The binder, a nanobody, covers a stretch of β-sheet on the small ribosomal subunit protein bS6 from an Acidimicrobiaceae bacterium, along with a neighbouring helix and loops. This surface mixes hydrophobic side chains with charged ones. All structures and binding effects here are computed predictions, not experimental findings.

Target: MRLYEIVTIIDSALEDDQIKAIVDKIVDITKTGGGSLRHVDRWGRRRFAYEMADRWEGYYVIVEIEATPEIVAEINRTLSISDGVLRHKSVRITDKAIAARIPRPPRAPQSVAN

Starting nanobody: QVQLQESGGGLVQAGGSLRLSCAASGSLSSFLLSGWYRQAPGKEREFVAAIQRSGSTVYADSVKGRFTISRDNAKNTVYLQMNSLKPEDTAVYYCAVIVTIALGLDYWGQGTQVTVSS

Here is the predicted structure of the unmutated complex.
């Protein structure tokens, strides 16, 4: 089992039941494959500033799972064909990925630069 | 918005010890990871240590066996115990929290100076 972070951006115009159904797909695939759910964070409606040039406004859900690559591939396939999923991204959390991460200052990310 | 406040930096002789503290205004258990980075004059910022939501820890090779990261969720504080300090450890040390790697969302403090004299 490996640690993954899955970000899903969902059309905020969807009803709560529809949003829940999308999140439930992630949970069900994970559990059926023998993985485990470590954390679910529902940000709700967000407009992520760094991605504003791409206009990714939506309902943000962040899920942390322990899973196999095969579980993650099935989640990705399912989200790719799910109505109302605007974007999704899966990242494996490894010591190398953590070590390579250079945090930016909490500063004005787009106010003067592009 | 999360605010981070570092403390515990200062001047210390080689071979000595320091403990850095980072108090967070938000719940540390809600972040993917919390950690420490450092930047020496004329060098790029580099990773030092991190503690994941689960409590699992990661260290840069240059500090393994000498530095220990820990977390007190009740006090919402991350610590870096630095032992066997070397002049090469001289840097500004930054506390950071990473909310999500996938979106590149993180917060960090203003930094605290650590100076190790020979």
């Amino acid at each position: 089992m490996r640690l993954y972070e899955i970000v899903t951006i969902i059309d905020s115009a969807l009803e709560d039941d529809q949003i829940k159904a999308i999140v439930d797909k992630i949970v069900d695939i994970t559990k059926t494959g023998g993985g485990s759910l470590r954390h679910v964070d529902r940000w709700g409606r967000r407009r992520f500033a760094y991605e504003m040039a791409d206009r990714w406004e939506g309902y943000y859900v962040i899920v942390e799972i322990e899973a196999t690559p095969e579980i993650v591939a099935e989640i990705n396939r399912t989200l790719s064909i799910s109505d109302g999923v605007l974007r999704h991204k899966s990242v494996r959390i490894t010591d190398k990925a953590i070590a390579a991460r250079i945090p930016r200052p909490p500063r004005a990310p787009q106010s003067v630069a592009n | 918005q999360v605010q981070l406040q570092e403390s515990g930096g200062g001047l210390v002789q080689a071979g000595g010890s320091l403990r850095l503290s980072c108090a967070a205004s938000g719940s540390l258990s809600s972040f993917l990871l919390s950690g420490w980075y450092r930047q020496a004059p004329g060098k790029e910022r580099e990773f030092v240590a991190a503690i994941q939501r689960s409590g699992s820890t990661v260290y840069a090779d240059s500090v393994k066996g000498r530095f220990t990261i820990s977390r007190d969720n009740a006090k919402n504080t991350v610590y870096l115990q630095m032992n066997s300090l070397k002049p090469e450890d001289t840097a500004v040390y930054y506390c950071a929290v990473i909310v999500t790697i996938a979106l590149g969302l993180d917060y960090w403090g203003q930094g605290t100076q650590v100076t190790v004299s020979s």

Numbering is sequential along each chain and follows no antibody scheme. Each step makes replacements in the current lead, the best binder so far, and is compared with it.

## Step 1: Position 53

Binder Arg53, in CDR2, rests against target His39 and forms a salt bridge with target Glu64. Is asparagine in its place an upgrade?

No, it is a large predicted downgrade and is dropped. The binder no longer settles into a reliable pose, probably because short, neutral asparagine cannot supply the salt bridge.

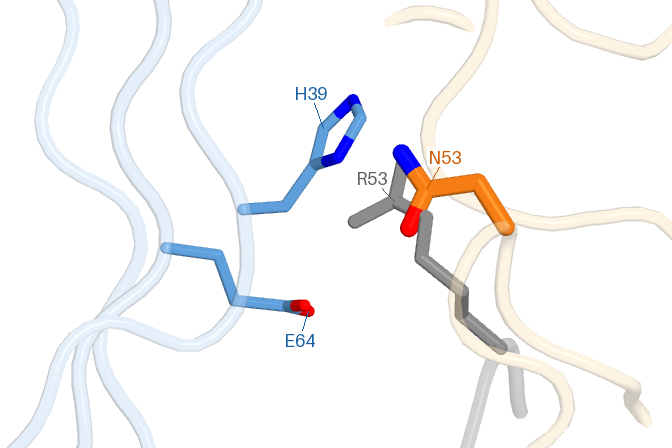
Asparagine in place of Arg53 near target His39 and Glu64, with the old side chain gray, the new one orange and target residues blue. Throughout, dashed lines are the polar contacts of just the one model drawn; the description keeps to bonds found in a majority of the models.

## Step 2: Positions 58 and 101

Binder Val58 (CDR2) touches target Asp95, while binder Ile101 (CDR3) lies against target Ile93 and hydrogen-bonds through its backbone to target Glu5. With asparagine in place of Val58 and arginine in place of Ile101, does the binder hold on more firmly?

No, less firmly in the model, so the lead stays. The pose shifts and Asn58 has no steady contact. The new arginine keeps the backbone bond but trades target Ile93 for target Arg101. A positive charge may suit that partly hydrophobic spot poorly, though neither replacement is isolated.

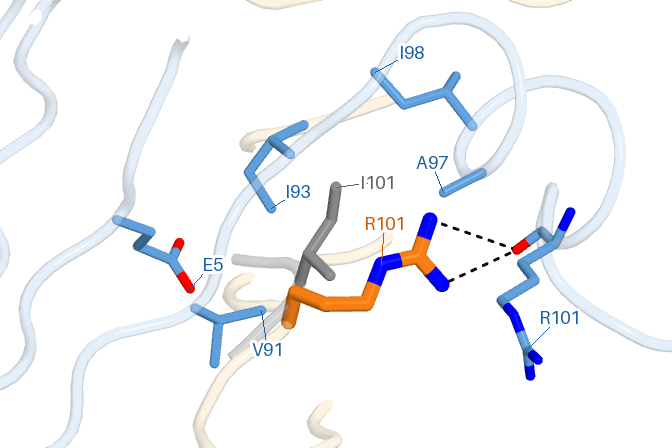
Arginine in place of Ile101, with target Glu5, Ile93 and Arg101.

## Step 3: Position 98

Binder Ile98, in CDR3, leans on target Arg101. Will glutamate in its place let the binder engage more strongly?

No, far less strongly by prediction, and it is discarded. No dependable pose emerges. Although glutamate could pair with arginine, this position probably needs hydrophobic packing.

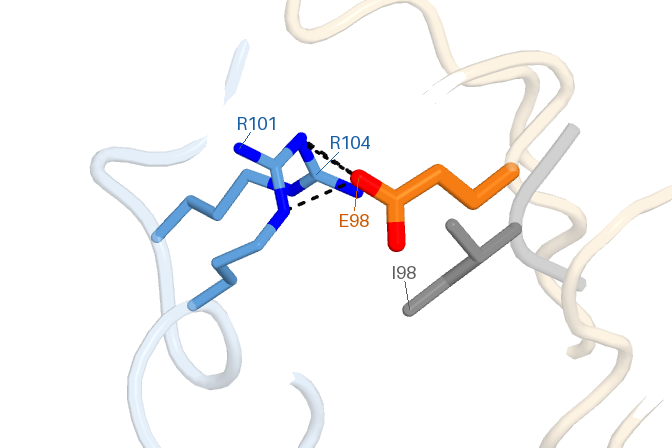
Glutamate in place of Ile98, with target Arg101 and Arg104.

## Step 4: Positions 54 and 105

Binder Ser54 (CDR2) hydrogen-bonds to target Arg38, and binder Leu105 (CDR3) meets target Trp43 and Phe48. Do glutamate in place of Ser54 and valine in place of Leu105 make a weaker or stronger partner?

Apparently neither, in the model, so the lead is unchanged. Valine keeps the aromatic contacts. Glutamate forms a salt bridge with target Arg38 but sits near the like charge of target Glu64, which may cancel the benefit.

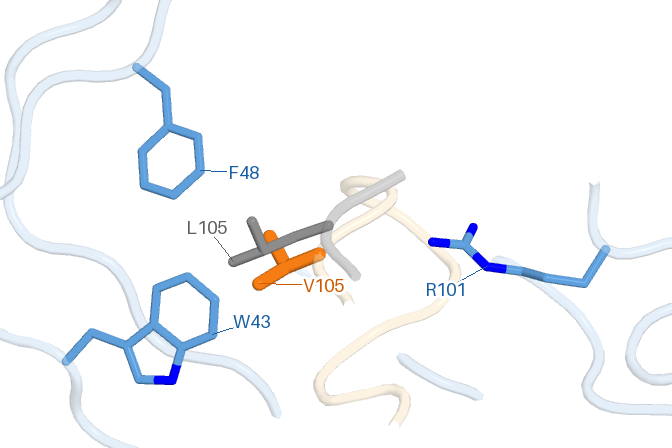
Valine in place of Leu105, with target Trp43 and Phe48.

## Step 5: Positions 100 and 101

In CDR3, Thr100 touches target Trp43 and Ile101 touches target Ile93, both hydrogen-bonding to target Glu5. Should serine in place of Thr100 with leucine in place of Ile101 be avoided?

No, the pair boosts predicted binding and becomes the current lead. The bonds to Glu5 survive. Serine leaves Trp43, leucine adds contact with target Arg101, and binder Ala102 reaches target Val91. Shedding β-branched side chains may let the loop settle better, but the credit cannot be divided.

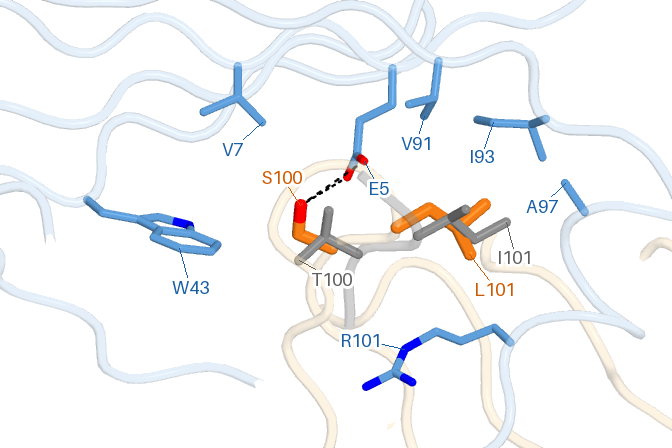
Serine in place of Thr100 and leucine in place of Ile101, with target Glu5, Trp43, Ile93 and Arg101.

## Step 6: Positions 103 and 106

Binder Leu103 (CDR3) nestles among target Val7, Trp43, Tyr50 and Tyr60, and binder Asp106 (CDR3) forms a salt bridge with target Arg101. Are isoleucine in place of Leu103 and phenylalanine in place of Asp106 worth it?

Not for binding; little change is expected, and the lead stays. Isoleucine keeps Val7 and Tyr60 and gains a backbone bond to target Arg101, against which the phenylalanine now lies. These contacts may offset those lost.

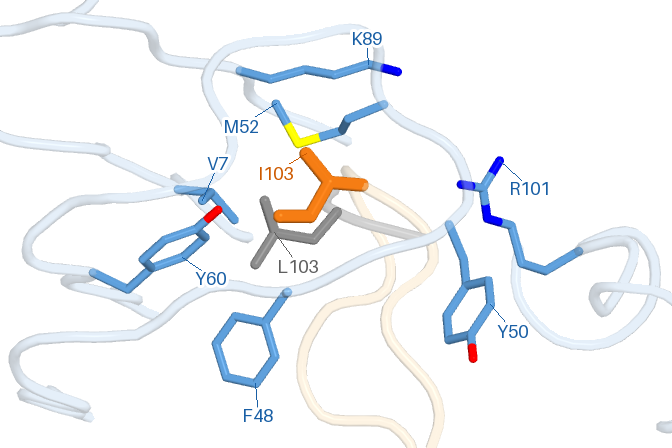
Isoleucine in place of Leu103, with target Val7, Tyr50, Tyr60 and Arg101.

## Step 7: Position 32

Binder Leu32, in CDR1, sits against target Ile93. Is tryptophan in its place an upgrade?

No, it is a predicted downgrade and is not kept. The ring reaches target Ile98 as well, but the pose shifts and binder Leu101 loses target Ile93. Tryptophan is probably too bulky here.

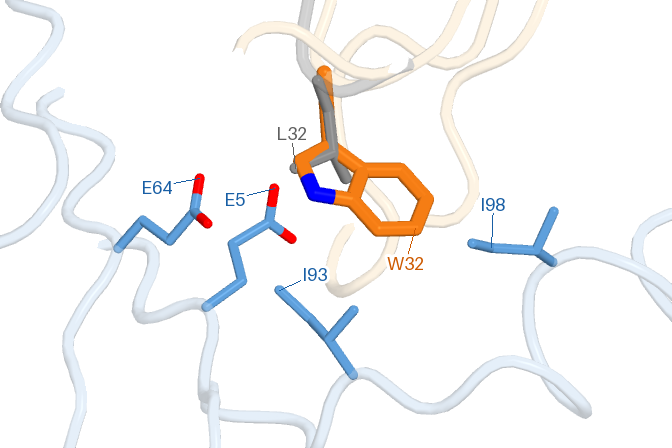
Tryptophan in place of Leu32, with target Ile93 and Ile98.

## Step 8: Positions 54 and 101

Binder Ser54 hydrogen-bonds to target Arg38, and binder Leu101 contacts target Glu5, Ile93 and Arg101. With glycine in place of Ser54 and isoleucine in place of Leu101, is the hold firmer?

No, it is predicted to be about as firm, and the lead stands. Glycine only grazes Arg38, while isoleucine keeps Glu5 and Ile93. The serine's bond seems dispensable, and either aliphatic residue appears to serve at 101.

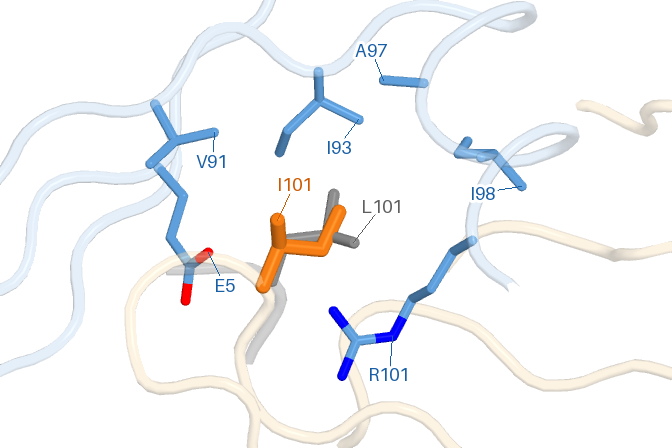
Isoleucine in place of Leu101, with target Glu5, Ile93 and Arg101.

## Step 9: Position 33

Binder Leu33, in CDR1, touches target Ile98. Will serine in its place let the binder engage more strongly?

Yes, more strongly in the model, making this the current lead. Serine still touches target Ile98, now joined by the binder's Leu32 and Ile98, and binder Gln52 gains a hydrogen bond to target Asp95. The smaller side chain probably lets its neighbours approach the helix.

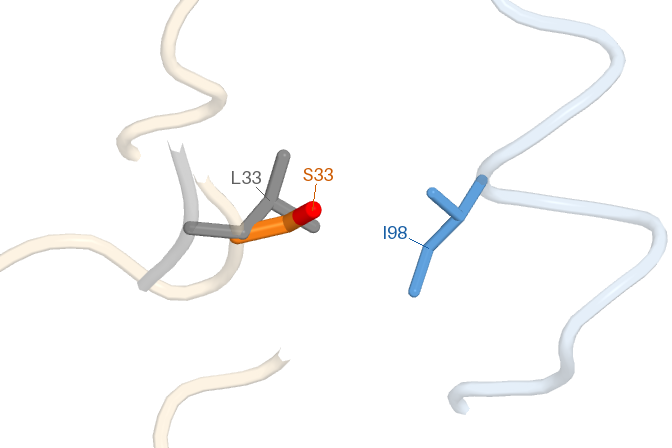
Serine in place of Leu33, with target Ile98.

## Step 10: Positions 52 and 58

In CDR2, Gln52 hydrogen-bonds to target Asp95 and touches target Ile98, while Val58 also meets Asp95. Do arginine in place of Gln52 and asparagine in place of Val58 make a weaker or stronger partner?

Stronger, the prediction suggests, and both join the lead. Arginine forms a salt bridge with Asp95 while still touching Ile98, and asparagine stays against Asp95. Together they plausibly suit this acidic spot better, though their separate shares are unknown.

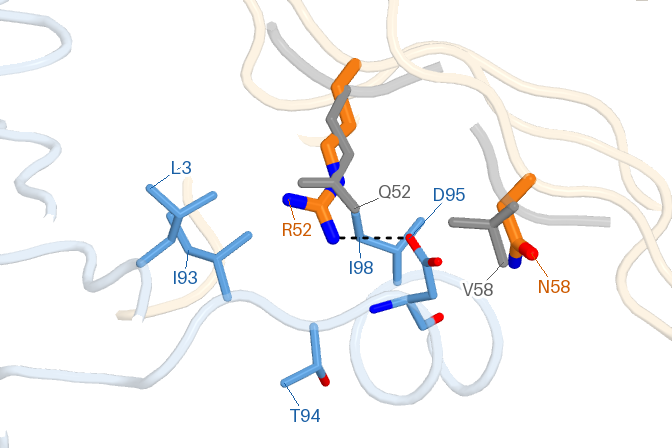
Arginine in place of Gln52 and asparagine in place of Val58, with target Asp95 and Ile98.

## Step 11: Position 106

Binder Asp106 has a salt bridge to target Arg101. Should lysine in its place be avoided?

Not necessarily; it is neutral in the model, and the lead keeps aspartate. Lysine instead hydrogen-bonds to the backbone of target Ala100. As in step 6, the salt bridge seems replaceable.

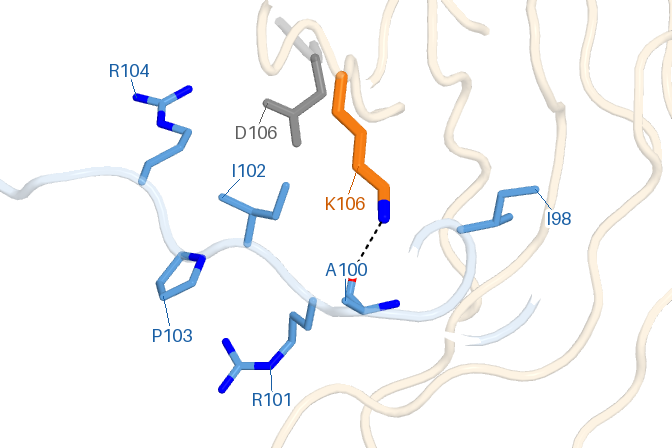
Lysine in place of Asp106, with target Ala100 and Arg101.

## Step 12: Positions 52 and 58

Binder Arg52 and Asn58 both meet target Asp95, and the arginine also touches target Ile98. Are phenylalanine in place of Arg52 and valine in place of Asn58 worth it?

Probably not; predicted binding falls sharply, and both are dropped. Phenylalanine touches Ile98 and valine touches Asp95, but the salt bridge is gone. Making both of the aspartate's neighbours hydrophobic may be the cost.

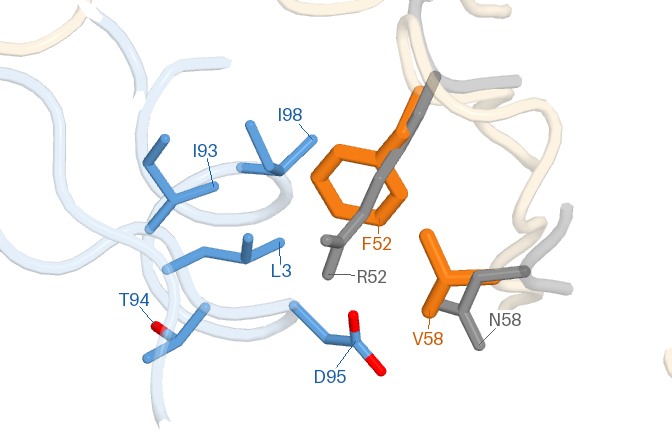
Phenylalanine in place of Arg52 and valine in place of Asn58, with target Asp95 and Ile98.

## Step 13: Positions 98 and 101

Binder Ile98 contacts the target's Ile98 and Arg101, and binder Leu101 contacts the target's Glu5, Ile93, Ala97 and Arg101. Is leucine in place of Ile98 with tyrosine in place of Leu101 an upgrade?

No, it is a steep predicted downgrade, and the lead stays. The new leucine loses target Ile98. Tyrosine keeps the bond to Glu5 but otherwise touches only target Val91. The ring may be too large, though either replacement could be responsible.

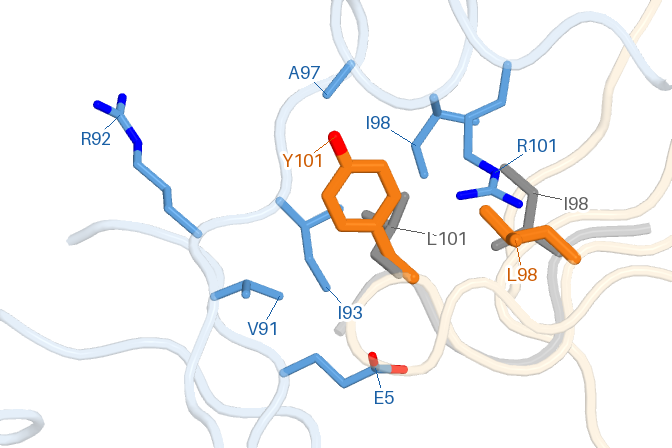
Leucine in place of Ile98 and tyrosine in place of Leu101, with target Val91, Ile93, Ile98 and Arg101.

## Step 14: Position 58

Binder Asn58 rests beside target Asp95. With aspartate in its place, does the binder hold on more firmly?

No, the modelled hold is far looser, so asparagine stays. Aspartate has nearly the same shape but puts a negative charge against Asp95, making repulsion the likely cause.

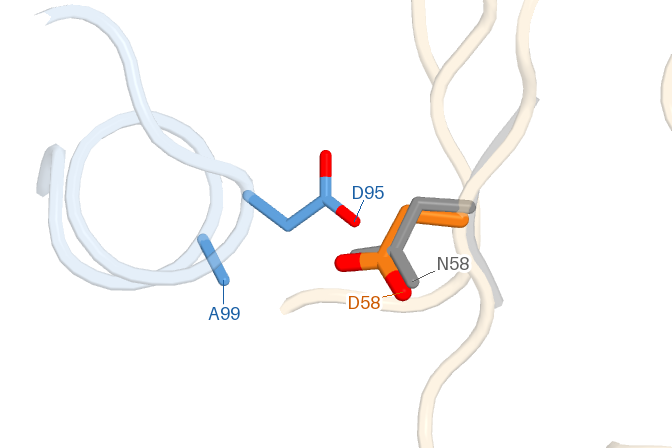
Aspartate in place of Asn58, with target Asp95 and Ala99.

## Step 15: Positions 52 and 99

Binder Arg52 pairs with target Asp95 and touches target Ile98, while binder Val99 (CDR3) lies against target Trp43. Will asparagine in place of Arg52 and glutamine in place of Val99 strengthen the engagement?

No, predicted binding is about as strong, and the lead remains. Asparagine makes no lasting contact, while glutamine keeps Trp43. The salt bridge therefore seems inessential, unless glutamine compensates in a way the contacts do not show.

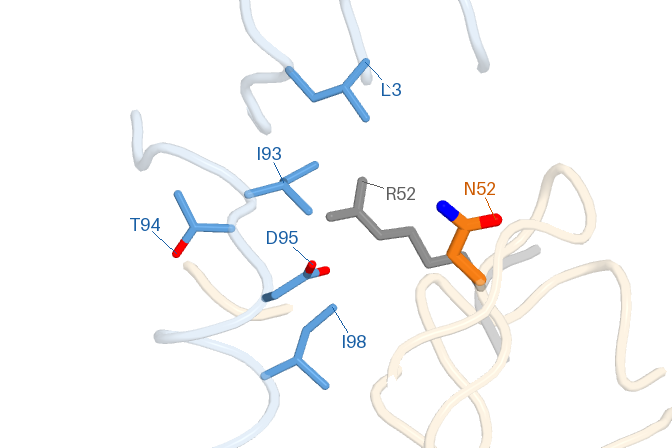
Asparagine in place of Arg52, with target Asp95 and Ile98.

## Step 16: Position 53

Binder Arg53 still contacts target His39 and Glu64. Does tyrosine in its place make a weaker or stronger partner?

Much weaker, by prediction, and it is set aside. The pose shifts, carrying tyrosine to target Leu3, Ile93 and Ile98. Together with step 1, this suggests that the salt bridge to Glu64 helps position the binder.

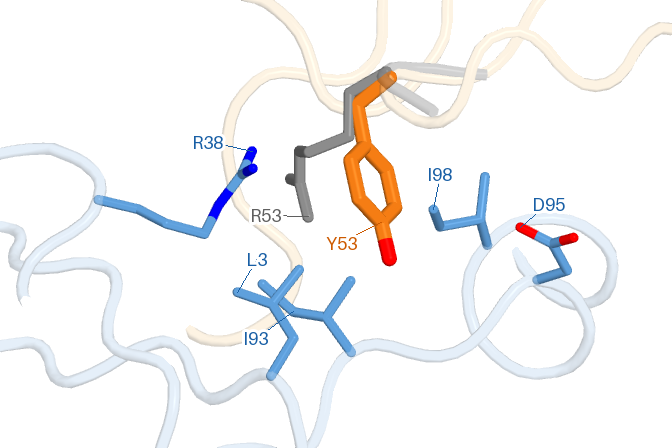
Tyrosine in place of Arg53, with the old binder laid onto the new pose, near target Leu3, Ile93 and Ile98.

## Step 17: Positions 32 and 102

Binder Leu32 touches target Ile93 and Ile98. Binder Ala102 (CDR3) fits against target Val7, Lys89 and Val91, its backbone bonding to target Glu5 and Lys89. Should asparagine in place of Leu32 with valine in place of Ala102 be avoided?

Yes, predicted binding drops steeply, and neither is kept. Asparagine only brushes the isoleucines, and valine loses the backbone bond to Lys89. Lost hydrophobic contact and crowding may both contribute.

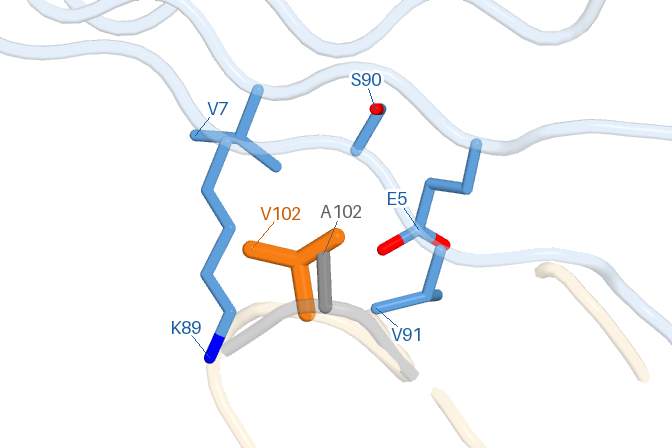
Valine in place of Ala102, with target Glu5, Val7, Lys89 and Val91.

## The resulting design

The best design is the lead from step 10, carrying Ser33, Arg52, Asn58, Ser100 and Leu101. It has a confidently modelled interface and is predicted to bind far better than the starting nanobody.

Final sequence: QVQLQESGGGLVQAGGSLRLSCAASGSLSSFLSSGWYRQAPGKEREFVAAIRRSGSTNYADSVKGRFTISRDNAKNTVYLQMNSLKPEDTAVYYCAVIVSLALGLDYWGQGTQVTVSS

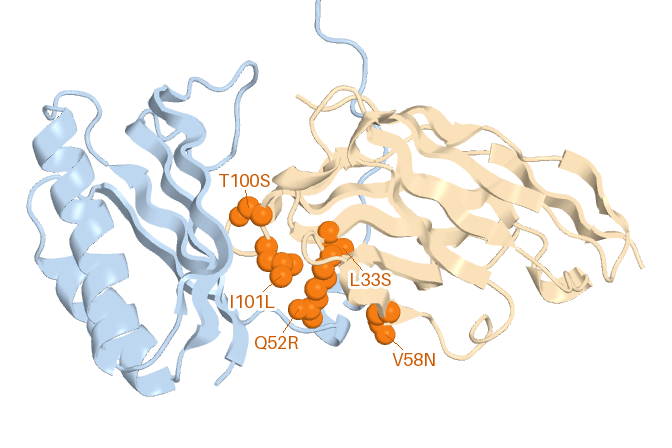
The final complex, with the target pale blue, the binder pale orange and side chains that differ from the start as orange spheres.

## What this target wants

The predictions favor a CDR3 in which binder positions 100 to 102 hydrogen-bond to target Glu5 and Lys89, with aliphatic residues at 103 and 105 against the sheet's aromatic patch. They favor binder Arg53 facing target Glu64, and binder Ile98, Leu32 and a small residue at 33 around target Ile98. Leucine or isoleucine suits binder position 101, and alanine is the safer choice at 102. Near target Asp95, polar partners such as binder Arg52 and Asn58 are preferred, though the salt bridge appears optional. Binder positions 54 and 106 look tolerant.

The predictions argue against replacing binder Arg53, adding negative charge at binder positions 58 or 98, and putting tryptophan at 32. Less certainly, since these came in pairs, they disfavor arginine or tyrosine at 101, hydrophobic residues at both 52 and 58, and asparagine at 32 with valine at 102.